# Editing an antibody Fv against a NifU family protein

The target is a bacterial SUF system NifU family Fe-S cluster assembly protein.

Target sequence: MSLEDLYRSVILDHYRSARNKGTIENPDFHAIGDNPACGDQLEVFISFSKDGTVGDVKWNGEGCAICCASSSIMTESVKEKSKQQIFELCEKVKRLIKGEPLDPSEKDDLGELVVLEGVSKFPVRVKCATLPWVSIEIALQGKKEASTE

Starting Fv, numbered sequentially along each chain: VH: EVQLQESGPSLVKPSQTLSLTCSVTGDSIIWENWSWIRKFPGNKLEYMGYISFDGGTYYHPSLKSRISITRDTSKNQYYLQLNSVTTEDTATYYCASGSLAVWGAGTTVTVSS VL: DIVLTQSPATLSVTPGDSVSLSCRASQSVERKLHWYQQKSHESPRLLIKYASTRQSGIPSRFSGSGSGTDFTLSINSVETEDFGMYFCQQSYNDNRTFGGGTKLEIK

A model of the two together, with the target as the first chain:
Amino acid sequence: MSLEDLYRSVILDHYRSARNKGTIENPDFHAIGDNPACGDQLEVFISFSKDGTVGDVKWNGEGCAICCASSSIMTESVKEKSKQQIFELCEKVKRLIKGEPLDPSEKDDLGELVVLEGVSKFPVRVKCATLPWVSIEIALQGKKEASTE
Amino acid sequence: EVQLQESGPSLVKPSQTLSLTCSVTGDSIIWENWSWIRKFPGNKLEYMGYISFDGGTYYHPSLKSRISITRDTSKNQYYLQLNSVTTEDTATYYCASGSLAVWGAGTTVTVSS
Amino acid sequence: DIVLTQSPATLSVTPGDSVSLSCRASQSVERKLHWYQQKSHESPRLLIKYASTRQSGIPSRFSGSGSGTDFTLSINSVETEDFGMYFCQQSYNDNRTFGGGTKLEIK
């Protein structure tokens, strides 16, 4: 089984399941992400538990299959992480999606997320895949709007 | 950048099948939904349908019996086929991305004897 | 099916005027309402997406507002290049209905 076949399978699974799609009333952090190149727009919502880890996370919006799948993947991946762990994860995932180098220990940290490396072959879709990750970072910084421009 | 270009006949006789091609450059068609839209004389726009990135299709109910949207991923093209055309199908036909953010230049098709 | 009703059908103005174009949906489309400009012999151009988000490259004199059933496109200080057709379009369901259009023309 090629990495490309696994990548397509993971994208289709997350696109169809749309895990954690929805909204949060009175979230701790919220942002709207925009990708003007393909017209994608999404919202991200996140709230933390008393112990400083993610208590609830949601995304909502419309976009291409990759944007929706990446949002589903992102929200599953940030569950039970602290704010700092989310920033570290986002930094690694964004490098992976852009085709920038990661050392073996960084790839081990990403686990199943390494399949997102397949997006780097499609420069137009890199912005689609990075949008939810940029959006959650911007939300956690207390800002309301993010763009992949 | 992503670019779309329609091609096909400018004149089709009634009862024949209209066949159009959309050529996509700057992106692979396998990651997006791709649409066909037409504009009638008098500036009325009609959304015709789309082919999704997994090969599924949606067709407007008014066209469902006559329309087919297909693709060839090896050529990075997708296609419109409209059967049994009449003069009412005279329009400018556009291909567009699924979000309708990127459009082709359009091709005018006249249905006439 | 979701019907989008645009008004007025024609709007005649002098460059420099500020105008508002209306789009009313027959049922709620939430914020999934988009605005396009089409000049003669050109393809439609996306101006505003999701009711109020300006597409990249669109001048700031264009803005959108509304949600549910009532939507407005505003053009602050119309320029000569703005004359043409304006369409609203919904993506709430797969029918992707367009409005009938508003023609913006020079007075």
């Amino acid at each position: 089984m090629s990495l490309e076949d696994l990548y397509r399978s993971v994208i289709l699974d997350h696109y169809r399941s749309a895990r954690n799609k929805g909204t949060i009333e009175n979230p701790d952090f919220h942002a709207i992400g925009d990708n003007p190149a393909c017209g994608d727009q999404l919202e991200v919502f996140i709230s933390f538990s008393k112990d400083g880890t993610v208590g609830d996370v949601k995304w909502n919006g419309e976009g291409c299959a990759i944007c929706c799948a990446s949002s589903s993947i992102m929200t599953e991946s940030v569950k039970e992480k602290s704010k700092q762990q989310i920033f570290e994860l986002c930094e690694k995932v964004k490098r992976l999606i852009k085709g920038e180098p990661l050392d073996p220990s960084e790839k081990d940290d990403l686990g199943e997320l390494v399949v997102l490396e397949g997006v780097s072959k499609f420069p137009v879709r890199v912005k689609c895949a990075t949008l939810p990750w940029v959006s959650i970072e911007i939300a956690l910084q207390g800002k309301k709007e993010a763009s992949t421009e | 950048e992503v670019q779309l270009q329609e091609s096909g006949p400018s004149l089709v006789k009634p009862s024949q099948t209209l066949s159009l091609t959309c050529s996509v450059t700057g992106d692979s068609i396998i990651w997006e939904n791709w649409s066909w839209i037409r504009k009638f004389p008098g500036n009325k726009l009609e959304y015709m349908g789309y082919i999704s990135f997994d090969g599924g299709t949606y067709y407007h109910p008014s066209l469902k019996s006559r329309i087919s949207i297909t693709r060839d991923t090896s050529k990075n093209q997708y296609y419109l086929q409209l059967n049994s055309v009449t003069t009412e199908d005279t329009a400018t036909y556009y291909c567009a991305s699924g979000s309708l953010a990127v459009w082709g230049a359009g091709t005018t098709v006249t249905v006439s004897s | 099916d979701i019907v989008l009703t645009q008004s007025p059908a024609t709007l005649s103005v002098t460059p420099g005027d500020s105008v508002s174009l209306s789009c009313r949906a027959s049922q709620s489309v939430e914020r999934k309402l988009h605005w396009y400009q089409q000049k003669s012999h050109e393809s439609p151009r996306l101006l505003i997406k999701y009711a109020s988000t300006r597409q990249s490259g669109i001048p700031s004199r264009f803005s959108g507002s509304g949600s549910g059933t009532d939507f407005t496109l505003s053009i602050n200080s119309v320029e000569t290049e703005d004359f043409g057709m304006y369409f609203c379009q919904q993506s709430y369901n797969d029918n992707r209905t367009f409005g009938g259009g508003t023609k913006l023309e020079i007075k």

All structures and outcomes here are computed predictions, not measurements.

## Mutant 1

Problem: Does the mutant with E to G at heavy-chain position 32 and K to Y at light-chain position 32 lose affinity relative to the starting design, the first template?

Solution: Yes, predicted affinity is lost. In the template, heavy-chain E32 forms a salt bridge with target R125, and light-chain K32 forms one with target E62. The mutant cannot be placed reliably, but removing both charges is a likely cause.

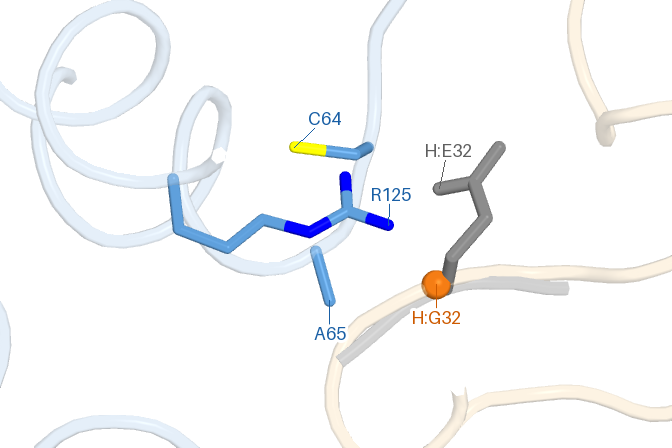
E to G at heavy-chain position 32, with the old side chain gray, the new residue orange, and target C64, A65 and R125 blue. Only one of the repeated predictions is pictured each time, with dashes for its possible hydrogen bonds; the text follows the consensus of the predictions, so the two can differ.

## Mutant 2

Problem: Imagine the template with G to V at heavy-chain position 26 and W to Y at heavy-chain position 31. How would its affinity compare?

Solution: Predicted affinity is lower. Heavy-chain G26 only grazes target V124, whereas heavy-chain W31 lies against target Y7, R8, I66, F122 and R125. Tyrosine's hydroxyl may suit this partly nonpolar patch poorly, though the mutant's placement is uncertain and either edit could be responsible.

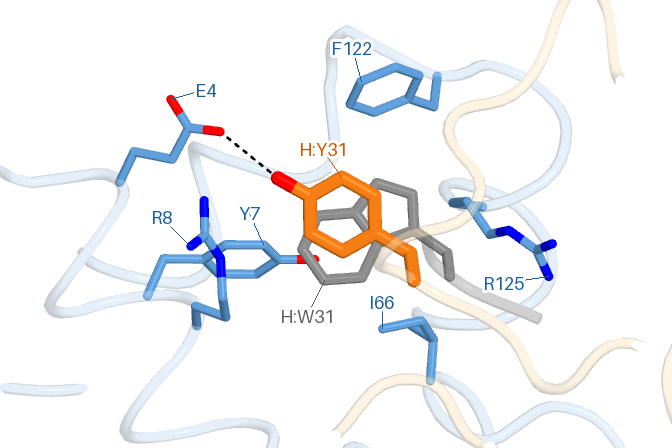
W to Y at heavy-chain position 31, with target Y7, R8, I66, F122 and R125.

## Mutant 3

Problem: What happens to affinity with D to N at heavy-chain position 54 and Y to S at light-chain position 50?

Solution: Predicted affinity falls. Asparagine lacks the charge that pairs heavy-chain D54 with target R16, and serine lacks the ring that light-chain Y50 rests on target Q41. Either loss could matter, and no dependable structure shows what replaces them.

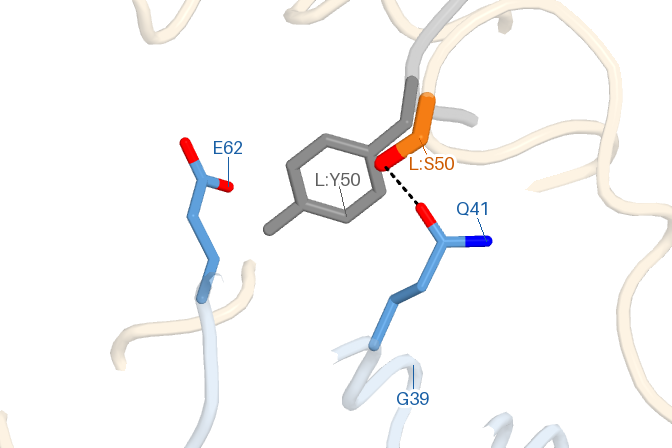
Y to S at light-chain position 50, with target G39, Q41 and E62.

## Mutant 4

Problem: Does the mutant with E to L at heavy-chain position 32 and S to F at light-chain position 91 lose affinity?

Solution: Yes, it is predicted to. Leucine cannot keep the salt bridge from heavy-chain E32 to target R125, and phenylalanine adds bulk where light-chain S91 just brushes target E62. Both are plausible costs, although the mutant's position on the target is unresolved.

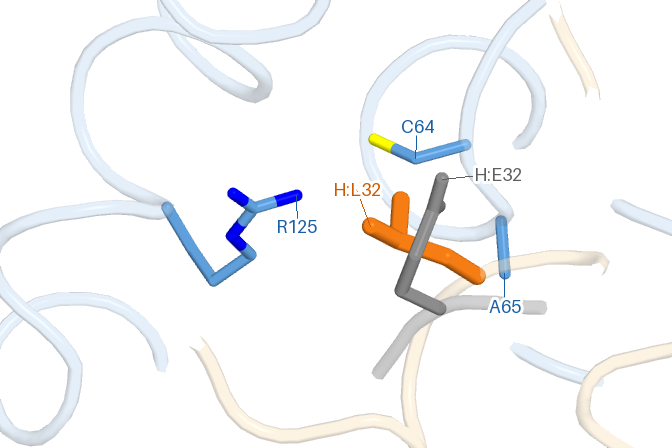
E to L at heavy-chain position 32, with target C64, A65 and R125.

## Mutant 5

Problem: Imagine D to Y at heavy-chain position 27, W to E at heavy-chain position 31 and Q to I at light-chain position 55. How would affinity compare?

Solution: Modelled affinity is lower than the template's. The edits remove the acid pairing heavy-chain D27 with target R125, the broad ring of heavy-chain W31, and the light-chain Q55 amide that hydrogen-bonds to the backbone of target P36. Any of these may contribute, and the new contacts are uncertain.

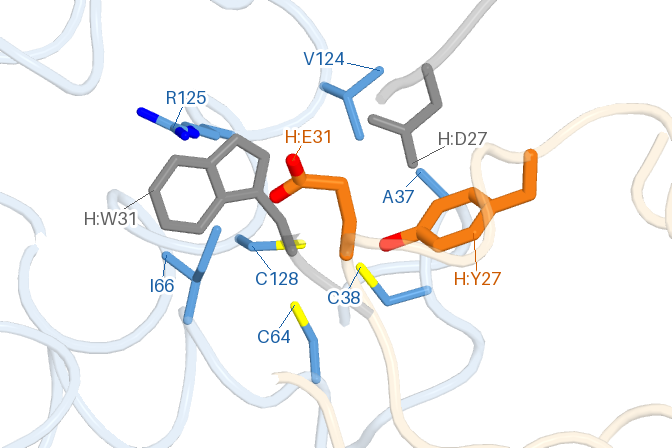
W to E at heavy-chain position 31 and D to Y at heavy-chain position 27, with target I66, V124 and R125.

## Mutant 6

Problem: What happens to affinity with A to D at heavy-chain position 101 and T to S at light-chain position 53?

Solution: Computed affinity falls. Heavy-chain A101 lightly touches target C38 and G39, while light-chain T53 hydrogen-bonds to target Q41. Serine retains a hydroxyl, so the new charge near target C38 may be the cost, but the edits are not separated and the mutant has no trustworthy placement.

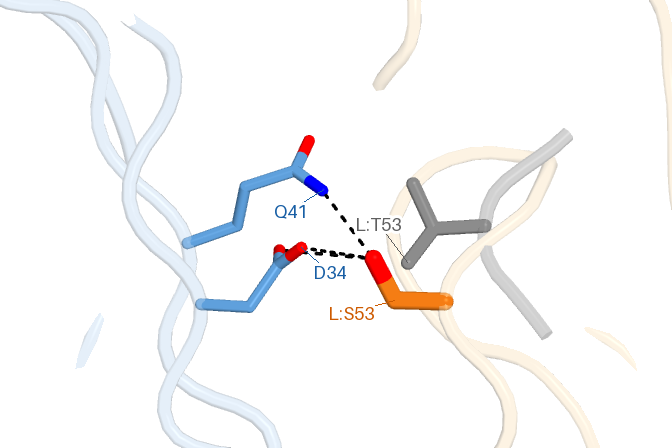
T to S at light-chain position 53, with target D34 and Q41.

## Mutant 7

Problem: Does the mutant with F to I at heavy-chain position 53 lose affinity?

Solution: No, it makes a large predicted gain. Isoleucine keeps phenylalanine's contacts with target L12, Y15 and A65, and its backbone adds a hydrogen bond to target Y7. Heavy-chain I30 now also packs against and hydrogen-bonds to that tyrosine, and heavy-chain D27 settles against target R125, while heavy-chain W31 leaves target R8. The smaller hydrophobic side chain probably lets the loops seat more closely. This mutant becomes the template.

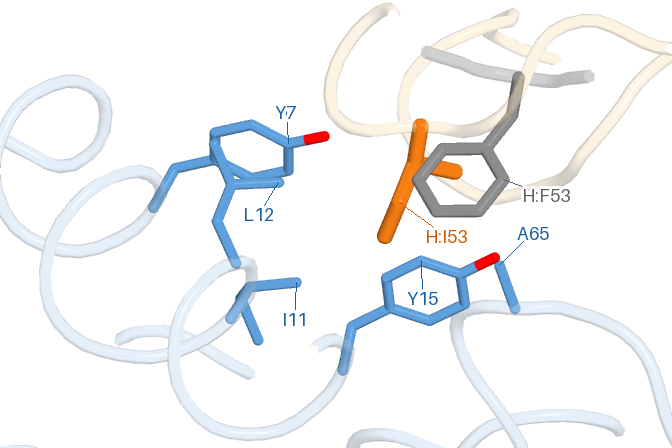
F to I at heavy-chain position 53, with target Y7, L12, Y15 and A65.

## Mutant 8

Problem: Imagine a binder differing from the template only by S to I at heavy-chain position 99. How would its affinity compare?

Solution: Predicted affinity is lower. Serine hydrogen-bonds to the backbone of target C38, whereas isoleucine presses against target C38, G39 and G63. The added packing apparently does not repay the lost bond, and serine stays.

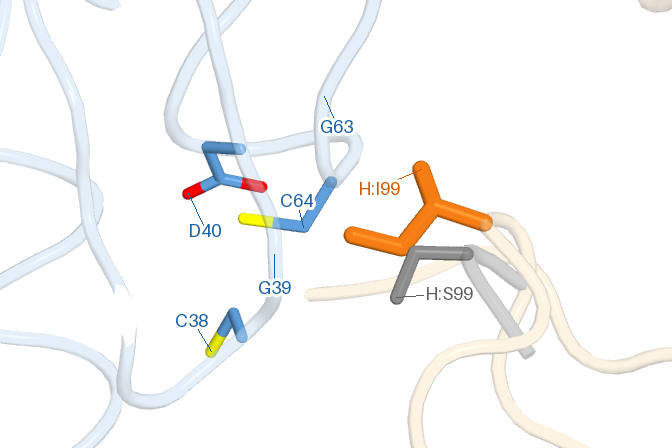
S to I at heavy-chain position 99, with target C38, G39 and G63.

## Mutant 9

Problem: What happens to affinity when the heavy chain receives W to F at position 31, E to D at position 32 and A to V at position 101?

Solution: Predicted affinity rises. Heavy-chain F31 keeps tryptophan's contacts with target I11, I66 and R125, trading target Y7, G118 and V119 for L6 and F122. Heavy-chain D32 makes a salt bridge to target R125 that glutamate lacks in the current template. Heavy-chain V101 rests on target C38, which alanine hardly reaches. Together these changes seem to outweigh a lost hydrogen bond between heavy-chain I30 and target Y7. All three edits carry forward.

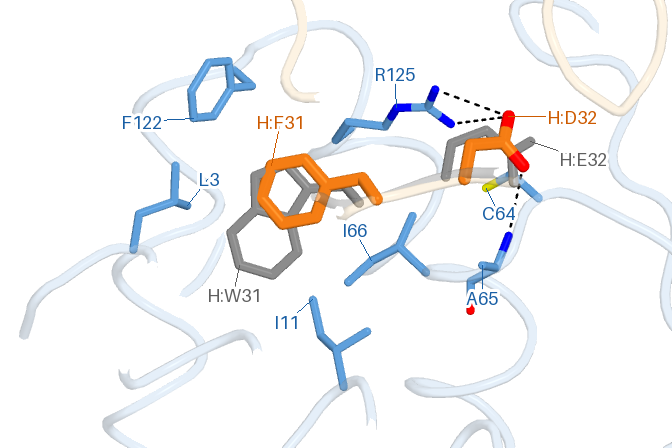
W to F at heavy-chain position 31 and E to D at heavy-chain position 32, with target I11, I66, F122 and R125.

## Mutant 10

Problem: Does the mutant with D to N at heavy-chain position 27 and Q to F at light-chain position 55 lose affinity?

Solution: Yes, the predicted loss is large. Heavy-chain D27 lies against target V124 and forms a salt bridge with target R125, while light-chain Q55 only skims target P36 and G39. The missing charge or the added bulk could be responsible, as the mutant cannot be positioned with confidence.

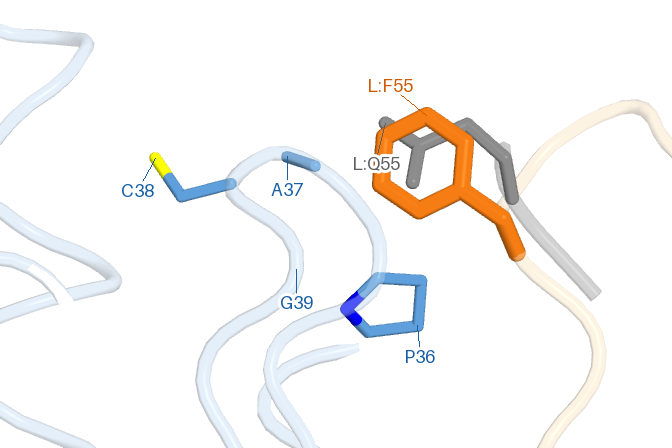
Q to F at light-chain position 55, with target P36, A37, C38 and G39.

## Mutant 11

Problem: Imagine the template with S to L at heavy-chain position 52 and V to A at heavy-chain position 101. How would its affinity compare?

Solution: Modelled affinity is much lower. Heavy-chain S52 grazes target Y15 and heavy-chain V101 meets target C38, but neither replacement holds a consistent contact. Heavy-chain D32 also loses its hydrogen bond to the backbone of target A65. This fits a useful role for valine, though leucine may also disturb the fit.

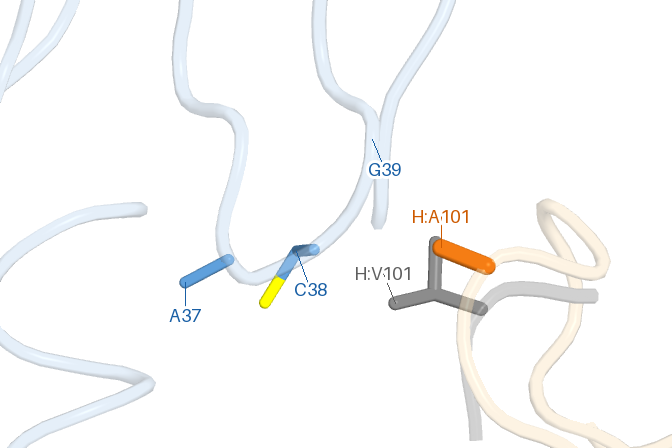
V to A at heavy-chain position 101, with target A37, C38 and G39.

## Mutant 12

Problem: What happens to affinity with G to E at heavy-chain position 55 and R to L at light-chain position 54?

Solution: Predicted affinity rises. Heavy-chain position 55 has no lasting target contact before or after, and light-chain position 54 only brushes target P36 in both. The contacts do not explain the gain. Both edits join the template.

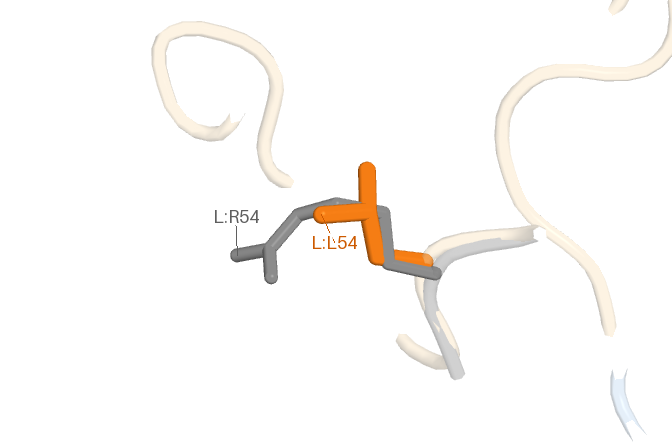
R to L at light-chain position 54, with no target residue close enough to draw.

## Mutant 13

Problem: Does the mutant with N to D at light-chain position 95 lose affinity?

Solution: No, predicted affinity is roughly preserved. Neither residue engages the target consistently, which probably explains why the added charge matters little. The template is unchanged.

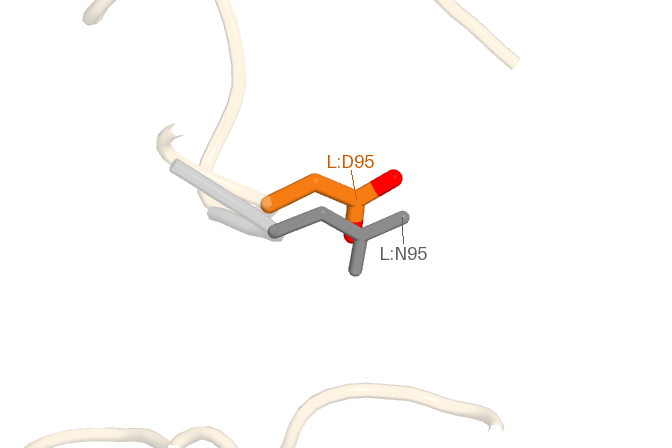
N to D at light-chain position 95, with no target residue near enough to show.

## Mutant 14

Problem: Imagine changing only S to L at light-chain position 56. How would affinity compare?

Solution: Computed affinity is comparable. Serine makes glancing contact with target P36, A37 and E149, and leucine with target P36 and E149. The larger side chain seems to find nothing more to grip, and the edit is not kept.

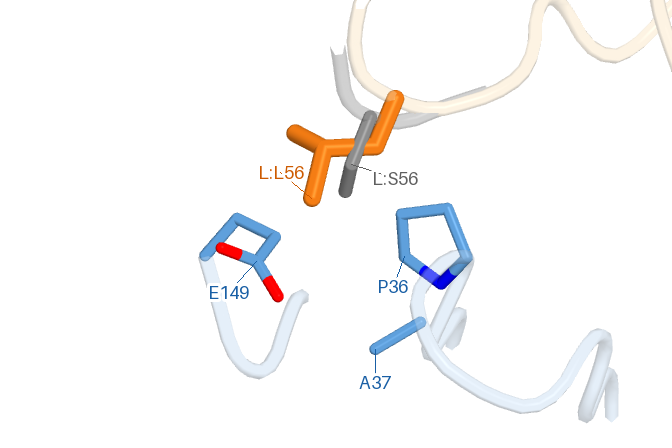
S to L at light-chain position 56, with target P36, A37 and E149.

## Mutant 15

Problem: What happens to affinity with I to Y at heavy-chain position 30, I to V at heavy-chain position 53 and Y to K at light-chain position 50?

Solution: Predicted affinity falls. Heavy-chain position 30 moves from target L3 and Y7 to R8, and heavy-chain position 53 loses target Y7, I11 and Y15. Heavy-chain F31 shifts toward target Y7 and R8, giving up target F122, R125 and its backbone bond to I66. Light-chain position 50 exchanges packing against target Q41 for a salt bridge with target E62, which apparently cannot offset the rearrangement.

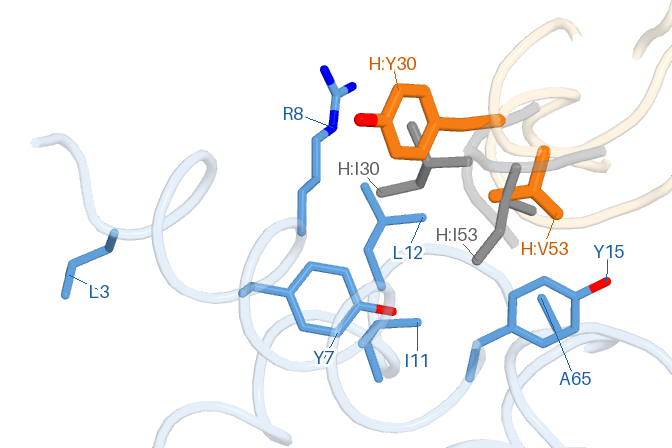
I to V at heavy-chain position 53 and I to Y at heavy-chain position 30, with target L3, Y7, R8 and Y15.

## Mutant 16

Problem: Does the mutant with I to L at heavy-chain position 29 and I to V at heavy-chain position 53 lose affinity?

Solution: No, it gains predicted affinity. Valine keeps the backbone hydrogen bond to target Y7 and the packing against target I11, Y15 and A65, losing only L12. Heavy-chain position 29 has no stable target contact either way, so the contacts leave the gain unexplained. Valine's acceptance here suggests that the loss in mutant 15 involves its other edits. Both new edits carry forward.

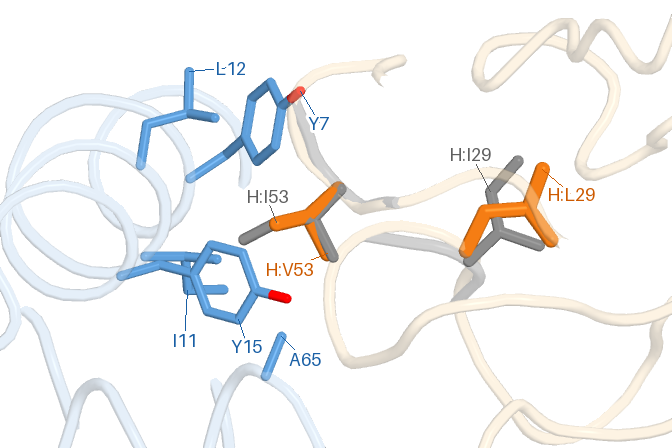
I to V at heavy-chain position 53 and I to L at heavy-chain position 29, with target Y7, I11, Y15 and A65.

## Mutant 17

Problem: Imagine the template with S to D at heavy-chain position 28 and D to F at heavy-chain position 32. How would its affinity compare?

Solution: Predicted affinity is far lower. Heavy-chain F32 adds contact with target I66 but forfeits the salt bridge to target R125. Heavy-chain D28 stays on target F122 and pairs with target R8, yet approaches the like-charged target E4. Heavy-chain D27 loses target V124, and heavy-chain I30 loses target L3 and Y7. The altered charges may pull the loop out of place.

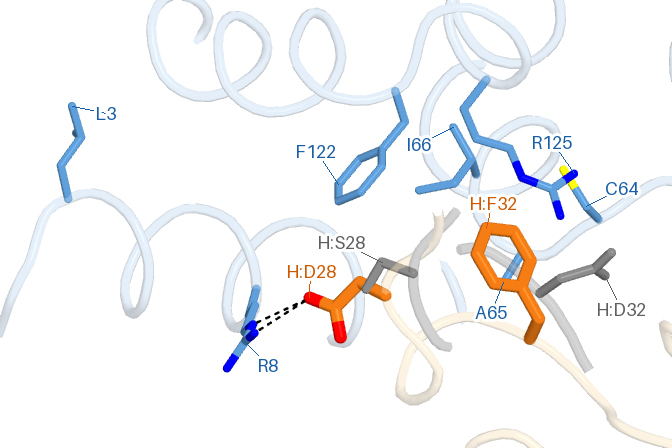
D to F at heavy-chain position 32 and S to D at heavy-chain position 28, with target R8, I66, F122 and R125.

## What does this target want from a binder?

The best design is mutant 16, whose predicted affinity is far above that of the start. Its edits give it heavy-chain L29, F31, D32, V53, E55 and V101, and light-chain L54.

Final Fv: VH: EVQLQESGPSLVKPSQTLSLTCSVTGDSLIFDNWSWIRKFPGNKLEYMGYISVDEGTYYHPSLKSRISITRDTSKNQYYLQLNSVTTEDTATYYCASGSLVVWGAGTTVTVSS VL: DIVLTQSPATLSVTPGDSVSLSCRASQSVERKLHWYQQKSHESPRLLIKYASTLQSGIPSRFSGSGSGTDFTLSINSVETEDFGMYFCQQSYNDNRTFGGGTKLEIK

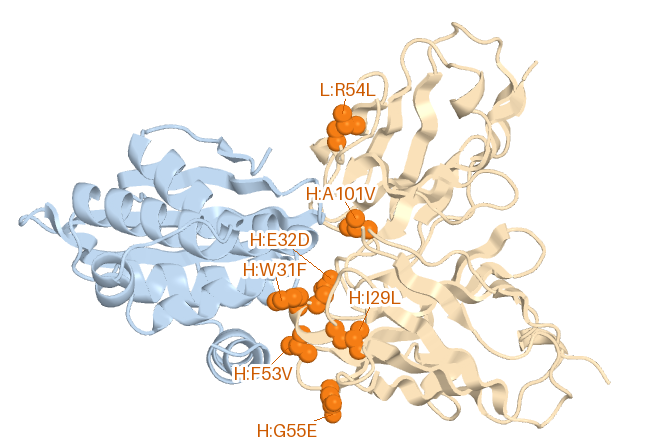
The final complex, with the target pale blue, the binder pale orange and side chains that differ from the start as orange spheres.

The predictions favor acids at heavy-chain positions 27 and 32, both paired with target R125. Between them, they favor nonpolar heavy-chain I30 against target L3, Y7 and I11, and aromatic heavy-chain F31 against target L6, I11, I66, V119 and F122. Heavy-chain position 53 does best with a compact, branched hydrophobic residue beside target Y15 and A65, its backbone bonded to target Y7. At target C38, the favored partners are a small hydrogen-bonding residue at heavy-chain position 99 and valine at heavy-chain position 101.

Around this core, the confidently modelled interface keeps heavy-chain D54 paired with target R16, light-chain K32 paired with target E62, and light-chain Y50 against target Q41.

The predictions argue against removing either acid beside target R125, placing tyrosine or glutamate at heavy-chain position 31, keeping phenylalanine at heavy-chain position 53, or swapping the hydroxyl at heavy-chain position 99 for bulk. Only the last two rest on single edits, while the others are inferred from edits made together.